# Mutating a minibinder against a bacterial RsmB/NOP-type methyltransferase domain

The target is a bacterial SAM-dependent methyltransferase RsmB/NOP-type domain-containing protein, possibly just one domain of it. The site covers its N-terminal segment (Met1 to Pro9), a helix running from arginines (Arg29, Arg36) to hydrophobic residues (Leu41, Ala44, Val48), and nearby Arg50.

Target sequence: MDAVWLDAPCTGTGTMSRHPDARWRVSPRRLEVARRQQATLLDAVTAVVRAGGWLVYSTCSLEPEENEAQVEAFLSRHPALVRDRDDLTVWPPDTGSDGGFIAVLRMR

Starting binder, 90 residues: LMWLRRKLRFFARMVKAARKTGDKEVIDFAERYYKKFAALMEQAEKNEDDEDKMEEIEDKGVKALVDLLKEIKENPKLDKFANEFMKELA

All structures and binding changes here are computed, not measured in the lab. Mutations are always in the binder, and each variant is compared with its parent, the best design so far.

## Val62→Ala, Met86→Ile, Lys87→Arg

Val62 packs against target Gln37, Thr40 and Leu41, Met86 against target Met1, and Lys87 pairs with target Asp2. Together the mutations badly hurt predicted binding. Arg87 keeps the salt bridge, but Ala62 reaches only Leu41 and Ile86 hardly makes contact, so lost packing probably matters.

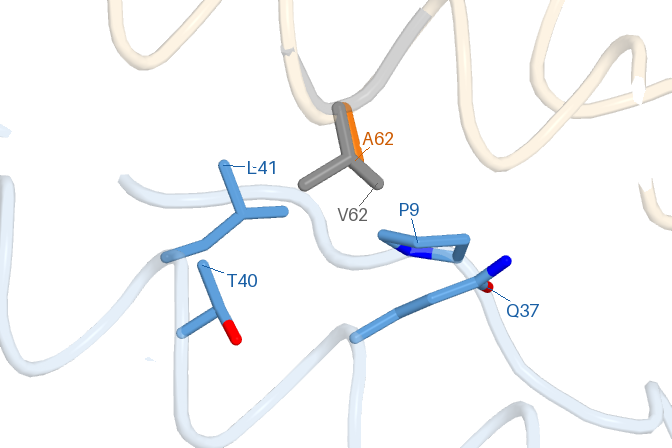
Val62→Ala near target Pro9, Gln37, Thr40 and Leu41, with the old side chain gray, the new one orange and target residues blue. These views use one predicted model apiece and draw its polar contacts as dashes; the text counts only contacts that most of the models share.

## Lys7→Asn, Lys73→Leu, Asp79→Tyr

Lys7 and Asp79 form salt bridges with target Asp7 and Arg50, while Lys73 touches target Ala47. The prediction is a large loss relative to the parent. Leu73 adds target Val48 and Tyr79 hydrogen-bonds to the target backbone, which apparently cannot offset losing both bridges.

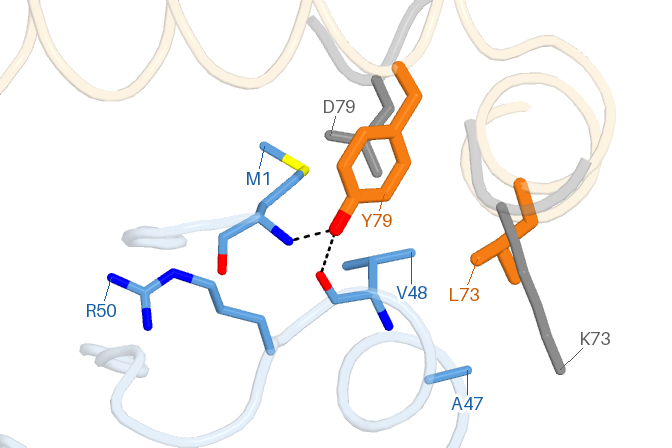
Asp79→Tyr and Lys73→Leu near target Met1, Ala47, Val48 and Arg50.

## Arg6→Lys, Ala82→Phe, Asn83→Asp

Arg6 pairs with target Asp7, Ala82 touches target Met1, and Asn83 hydrogen-bonds to target Asp2. This sequence is predicted to bind far more loosely. Asp83 puts like charge beside Asp2, Phe82 finds no new partner, and the salt bridges from positions 6, 7 and 79 vanish, a plausible cause.

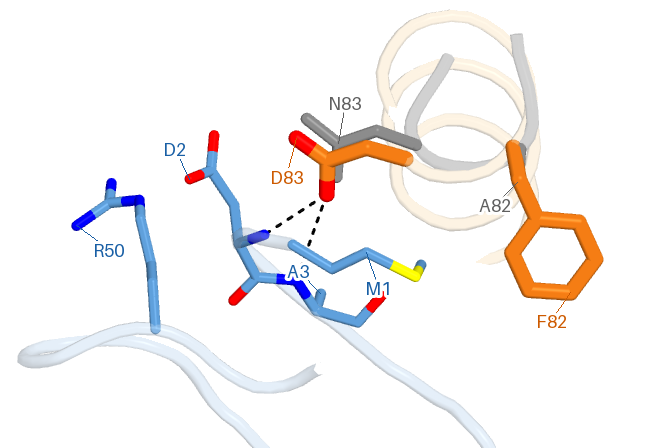
Asn83→Asp and Ala82→Phe near target Met1, Asp2, Ala3 and Arg50.

## Lys7→Ser, Lys73→Met, Lys87→Ser

These lysines contact target Asp7, Ala47 and Asp2, respectively. Replacing them hurts modelled binding. Met73 gains target Val48 as binder Ile72 loses it, and the serines seem too short to reach the aspartates.

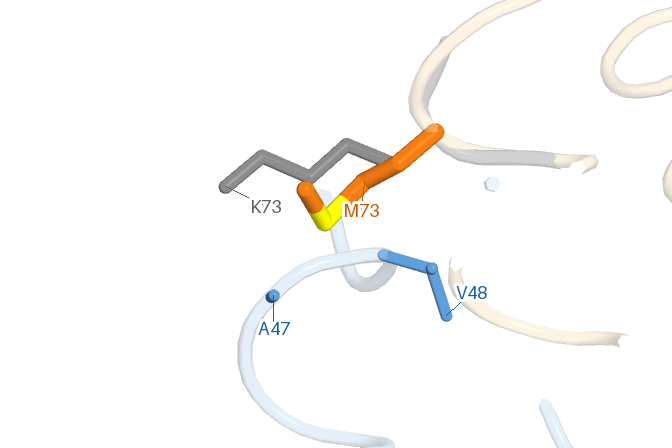
Lys73→Met near target Ala47 and Val48.

## Lys73→Val, Ala82→Phe, Met86→Tyr

Lys73 rests on target Ala47, and the other two on target Met1. The computed result is a loss against the parent. Tyr86 adds contacts with target Val4 and Trp5, but binder Asp79 loses target Arg50, perhaps displaced by the bulkier rings.

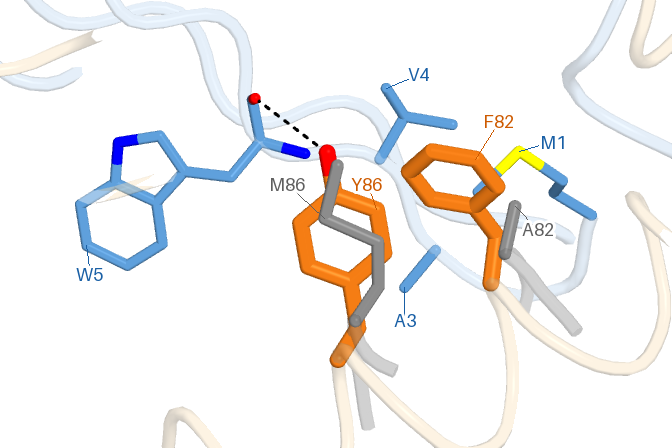
Met86→Tyr and Ala82→Phe near target Met1, Ala3, Val4 and Trp5.

## Asp52→Trp, Asn83→Val, Met86→Trp

Asp52 pairs with target Arg29, while Asn83 and Met86 hold the target's N-terminus. The variant is expected to bind more loosely. Trp52 lies against Arg29 without a complementary charge, and Val83 and Trp86 make only glancing contact, likely weakening both ends of the interface.

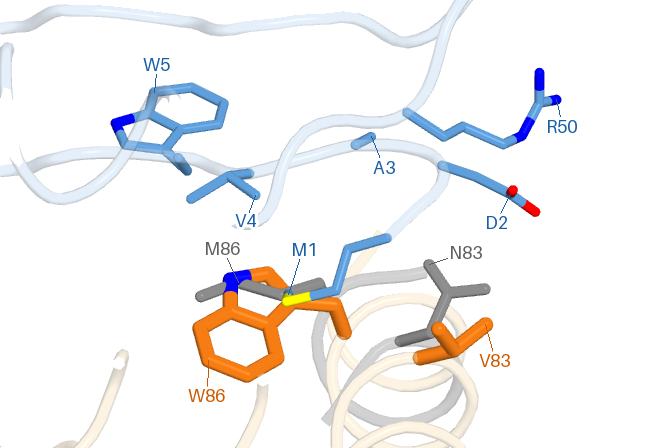
Asn83→Val and Met86→Trp near target Met1 through Trp5 and Arg50.

## Trp3→Phe, Lys7→Met, Met86→Ile

Trp3 covers target Asp7, Ala8 and Pro9 and hydrogen-bonds to the Asp7 backbone. Lys7 pairs with that aspartate, and Met86 touches target Met1. Predicted binding suffers severely. Phe3, lacking the indole NH, keeps only Pro9, and Met7 and Ile86 scarcely touch the target, so all three may contribute.

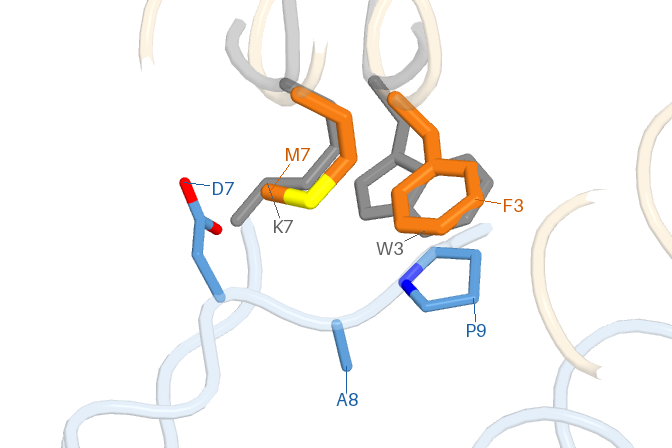
Trp3→Phe and Lys7→Met near target Asp7, Ala8 and Pro9.

## Asp52→Glu, Glu55→Leu, Lys73→Tyr

Asp52 pairs with target Arg29, Glu55 with target Arg29 and Arg36, and Lys73 touches target Ala47. The prediction is rough parity with the parent. Glu52 and Tyr73 keep their partners, while Leu55 packs against Arg29 and target Val33, suggesting that position 55 can do without salt bridges.

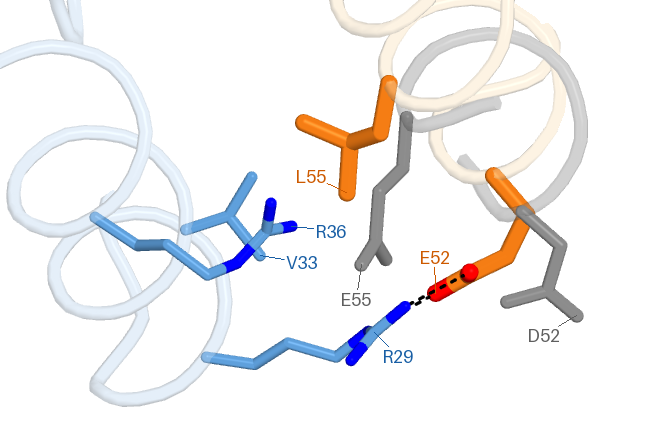
Glu55→Leu and Asp52→Glu near target Arg29, Val33 and Arg36.

## Lys7→Glu, Glu51→Ile, Glu58→Asp

Lys7 pairs with target Asp7, whereas both glutamates only brush the target. This sequence binds more loosely in the prediction. Ile51 and Asp58 remain marginal, making repulsion between Glu7 and Asp7 the likeliest explanation.

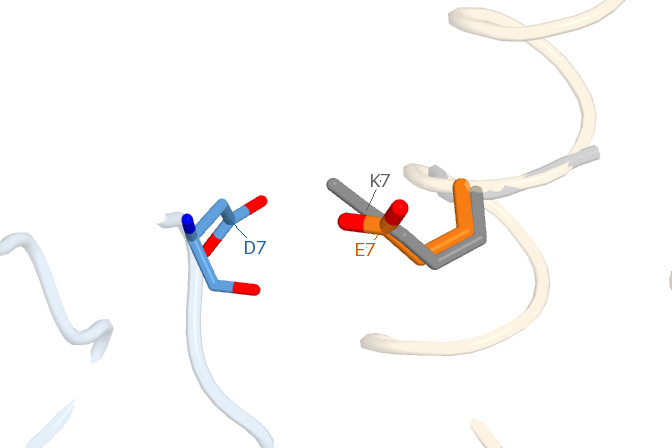
Lys7→Glu near target Asp7.

## Lys7→Gln, Glu58→Gly, Leu69→Phe

Lys7 pairs with target Asp7, Glu58 grazes target Gln37, and Leu69 sits on target Ala44, Val45 and Val48. The mutations neither help nor hurt predicted binding appreciably. Phe69 covers the same patch, and binder Glu51 gains a bridge to target Arg29. Gln7 loses its bridge, which therefore looks dispensable or compensated.

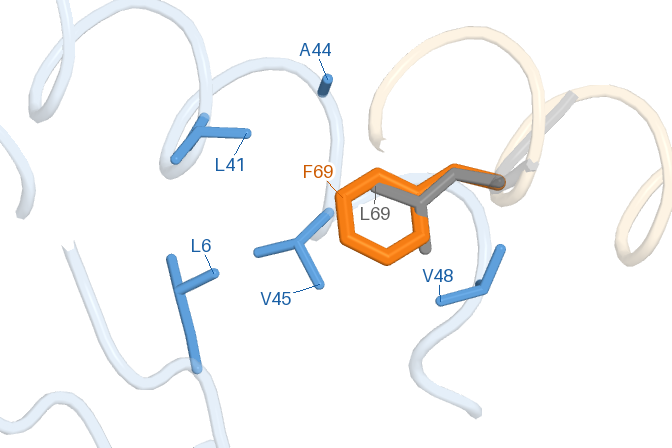
Leu69→Phe near target Leu6, Leu41, Ala44, Val45 and Val48.

## Lys7→Asn, Asn83→Asp, Met86→Ile

The original residues contact target Asp7, Asp2 and Met1, respectively. The modelled result is a loss relative to the parent. Asn7 disengages, Ile86 nearly does, and Asp83 sits near Asp2 without a balancing salt bridge. Any of these could be responsible.

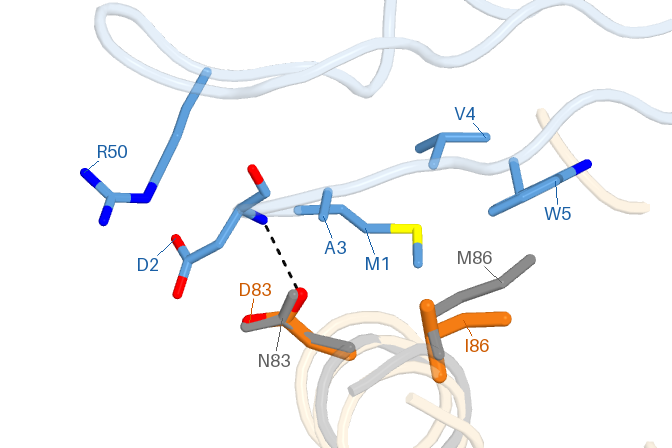
Asn83→Asp and Met86→Ile near target Met1 through Trp5 and Arg50.

## Glu55→Lys, Ile72→Glu, Lys87→Phe

Glu55 pairs with target Arg29 and Arg36, Ile72 packs against target Met1 and Val48, and Lys87 pairs with target Asp2. Looser binding is predicted. Lys55 probably repels Arg36, Glu72 brings charge to a hydrophobic spot and loses Val48, and Phe87 makes no lasting contact.

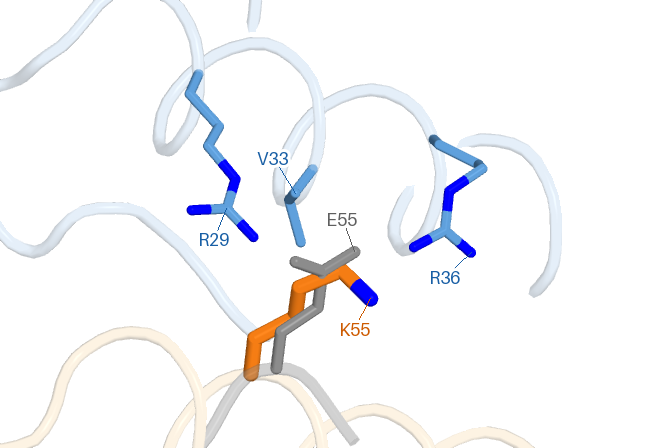
Glu55→Lys near target Arg29, Val33 and Arg36.

## Glu55→Ile, Leu69→Phe, Asn83→Asp

Glu55 bridges target Arg29 and Arg36, Leu69 covers the target's Ala44 patch, and Asn83 hydrogen-bonds to target Asp2. The combination helps predicted binding and becomes the parent.

Ile55 packs against target Arg30 and Val33, binder Glu51 picks up Arg29, and Phe69 keeps its patch, though Lys7 loses its bridge. Asp83 hydrogen-bonds to the backbone of target Asp2 and Ala3 and now also pairs with target Arg50. That bridge, absent from earlier Asp83 variants, may offset repulsion from Asp2, but no mutation can be credited alone.

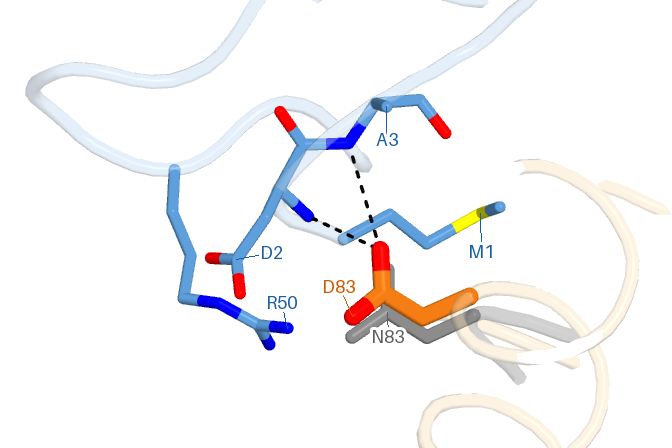
Asn83→Asp near target Met1, Asp2, Ala3 and Arg50.

## Lys7→Arg, Leu65→Met, Ala90→Tyr

Lys7 now only packs against target Asp7, Leu65 touches target Leu41, and Ala90 has no stable partner. The computed result is about level with the parent, which stays. Arg7 restores the bridge, Met65 keeps Leu41 and Tyr90 reaches target Trp5, so extra contacts need not bring a gain.

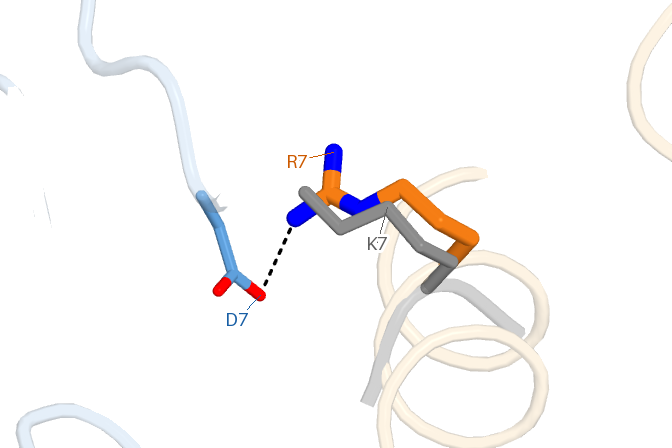
Lys7→Arg near target Asp7.

## Arg6→Val, Phe69→Met, Lys73→Ile

Arg6 pairs with target Asp7, Phe69 covers target Ala44, Val45 and Val48, and Lys73 touches target Ala47. This sequence is expected to bind more loosely. Met69 and Ile73 retain those partners, though binder Ile72 loses Val48. Val6 cannot form a salt bridge, the most evident suspect.

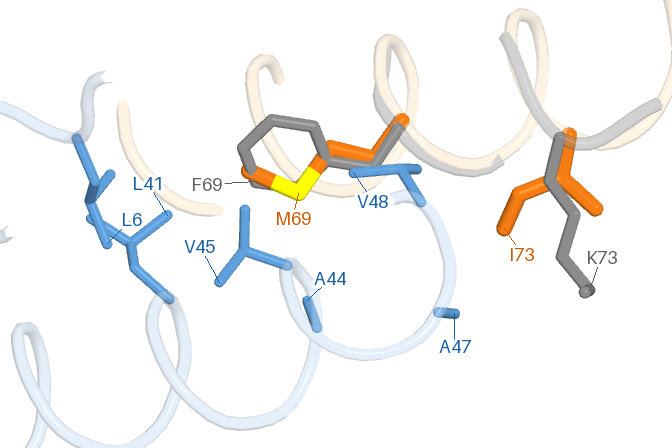
Phe69→Met and Lys73→Ile near target Leu6, Leu41, Ala44, Val45, Ala47 and Val48.

## Trp3→Phe, Glu51→Gly, Ile55→Pro

Trp3 grips target Asp7 to Pro9, Glu51 pairs with target Arg29, and Ile55 touches target Arg30 and Val33. These mutations hurt modelled binding. Phe3 loses the hydrogen bond, and both Gly51 and binder Asp52 let go of Arg29. Glycine and proline may also destabilize their helix.

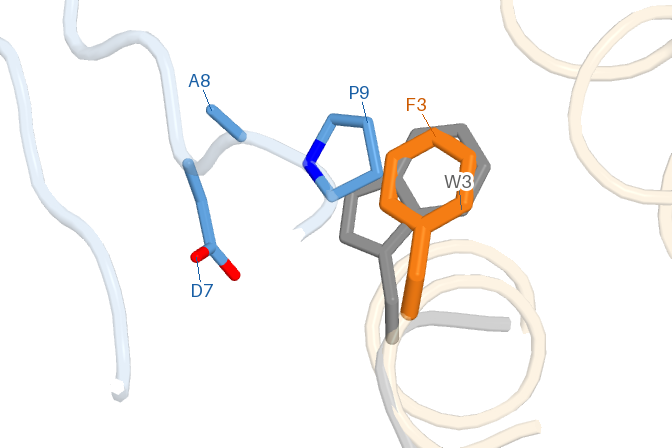
Trp3→Phe near target Asp7, Ala8 and Pro9.

## Leu1→Pro, Tyr33→His, Glu58→Thr

Leu1 and Tyr33 have no stable target contact, and Glu58 skims target Arg30 and Gln37. The prediction is a gain, making this the new parent. Thr58 packs against target Pro9 and Gln37, perhaps because a compact, branched side chain fits there. Pro1 and His33 stay off the interface, but indirect effects remain possible.

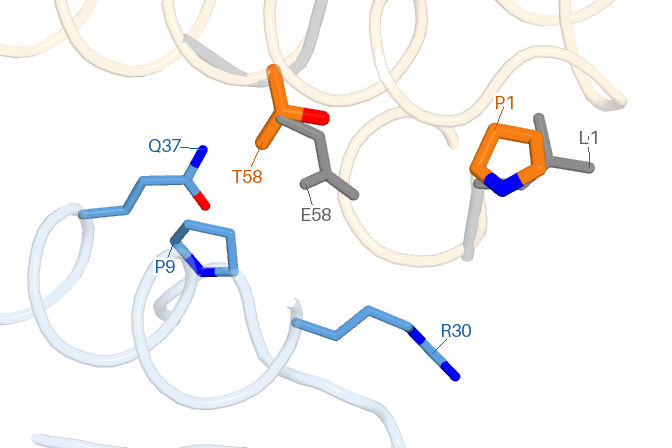
Glu58→Thr and Leu1→Pro, with target Pro9, Arg30 and Gln37.

## Trp3→Ser, Asp83→Val, Leu89→Ser

Trp3 covers target Asp7 to Pro9, Asp83 holds the target's N-terminal backbone and Arg50, and Leu89 touches target Trp5. Much looser binding is predicted. Both serines largely disengage, Val83 keeps only target Met1, and binder Thr58 loses its packing, so several anchors probably fail together.

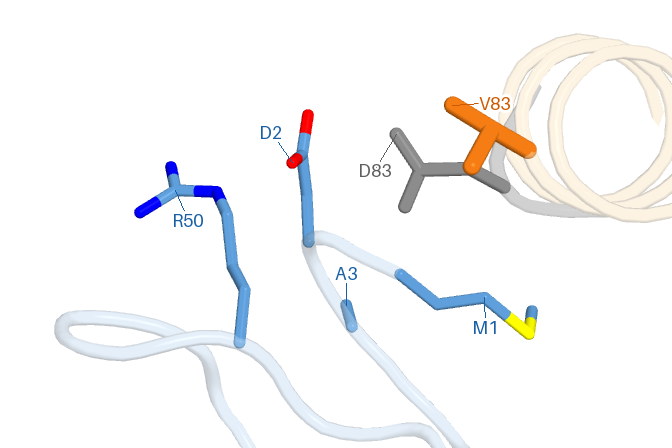
Asp83→Val near target Met1, Asp2, Ala3 and Arg50.

## The resulting design

The best design carries Leu1→Pro, Tyr33→His, Glu55→Ile, Glu58→Thr, Leu69→Phe and Asn83→Asp. It is predicted to bind far better than the start, with a confidently modelled interface.

Final sequence: PMWLRRKLRFFARMVKAARKTGDKEVIDFAERHYKKFAALMEQAEKNEDDEDKMIEITDKGVKALVDLFKEIKENPKLDKFADEFMKELA

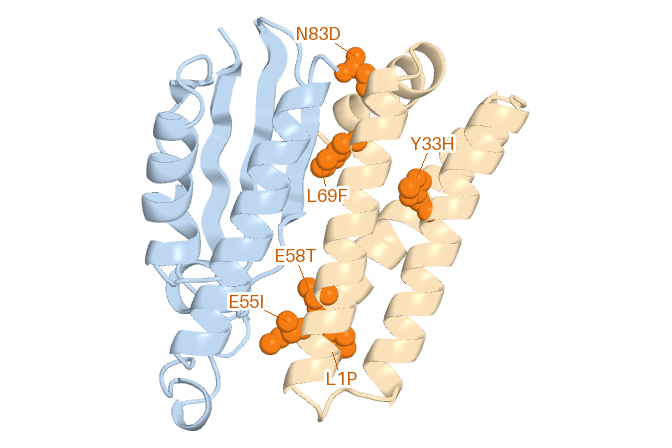
The final complex, with the target pale blue, the binder pale orange and side chains that differ from the start as orange spheres.

## What this target wants

Because mutations always came in groups, these preferences are inferences. Along the target helix, the predictions favor acidic binder residues at 51, 52 and 59, facing the arginines, with isoleucine at 55 and threonine at 58. Hydrophobic Val62, Leu65, Val66, Phe69 and Ile72 cover the rest.

At target Asp7 to Pro9, they favor binder Trp3 for packing and hydrogen bonding, and Arg6 for charge, while position 7 is more forgiving. At the target's N-terminus, they favor flexible Met86, Lys87 opposite target Asp2, and Asp79 and Asp83 placed to reach target Arg50.

They disfavor shrinking binder Trp3 or Val62, bulky rings at 82, branched or aromatic residues at 86, valine at 83, proline at 55, and unbalanced like charges, such as Glu7 or Lys55.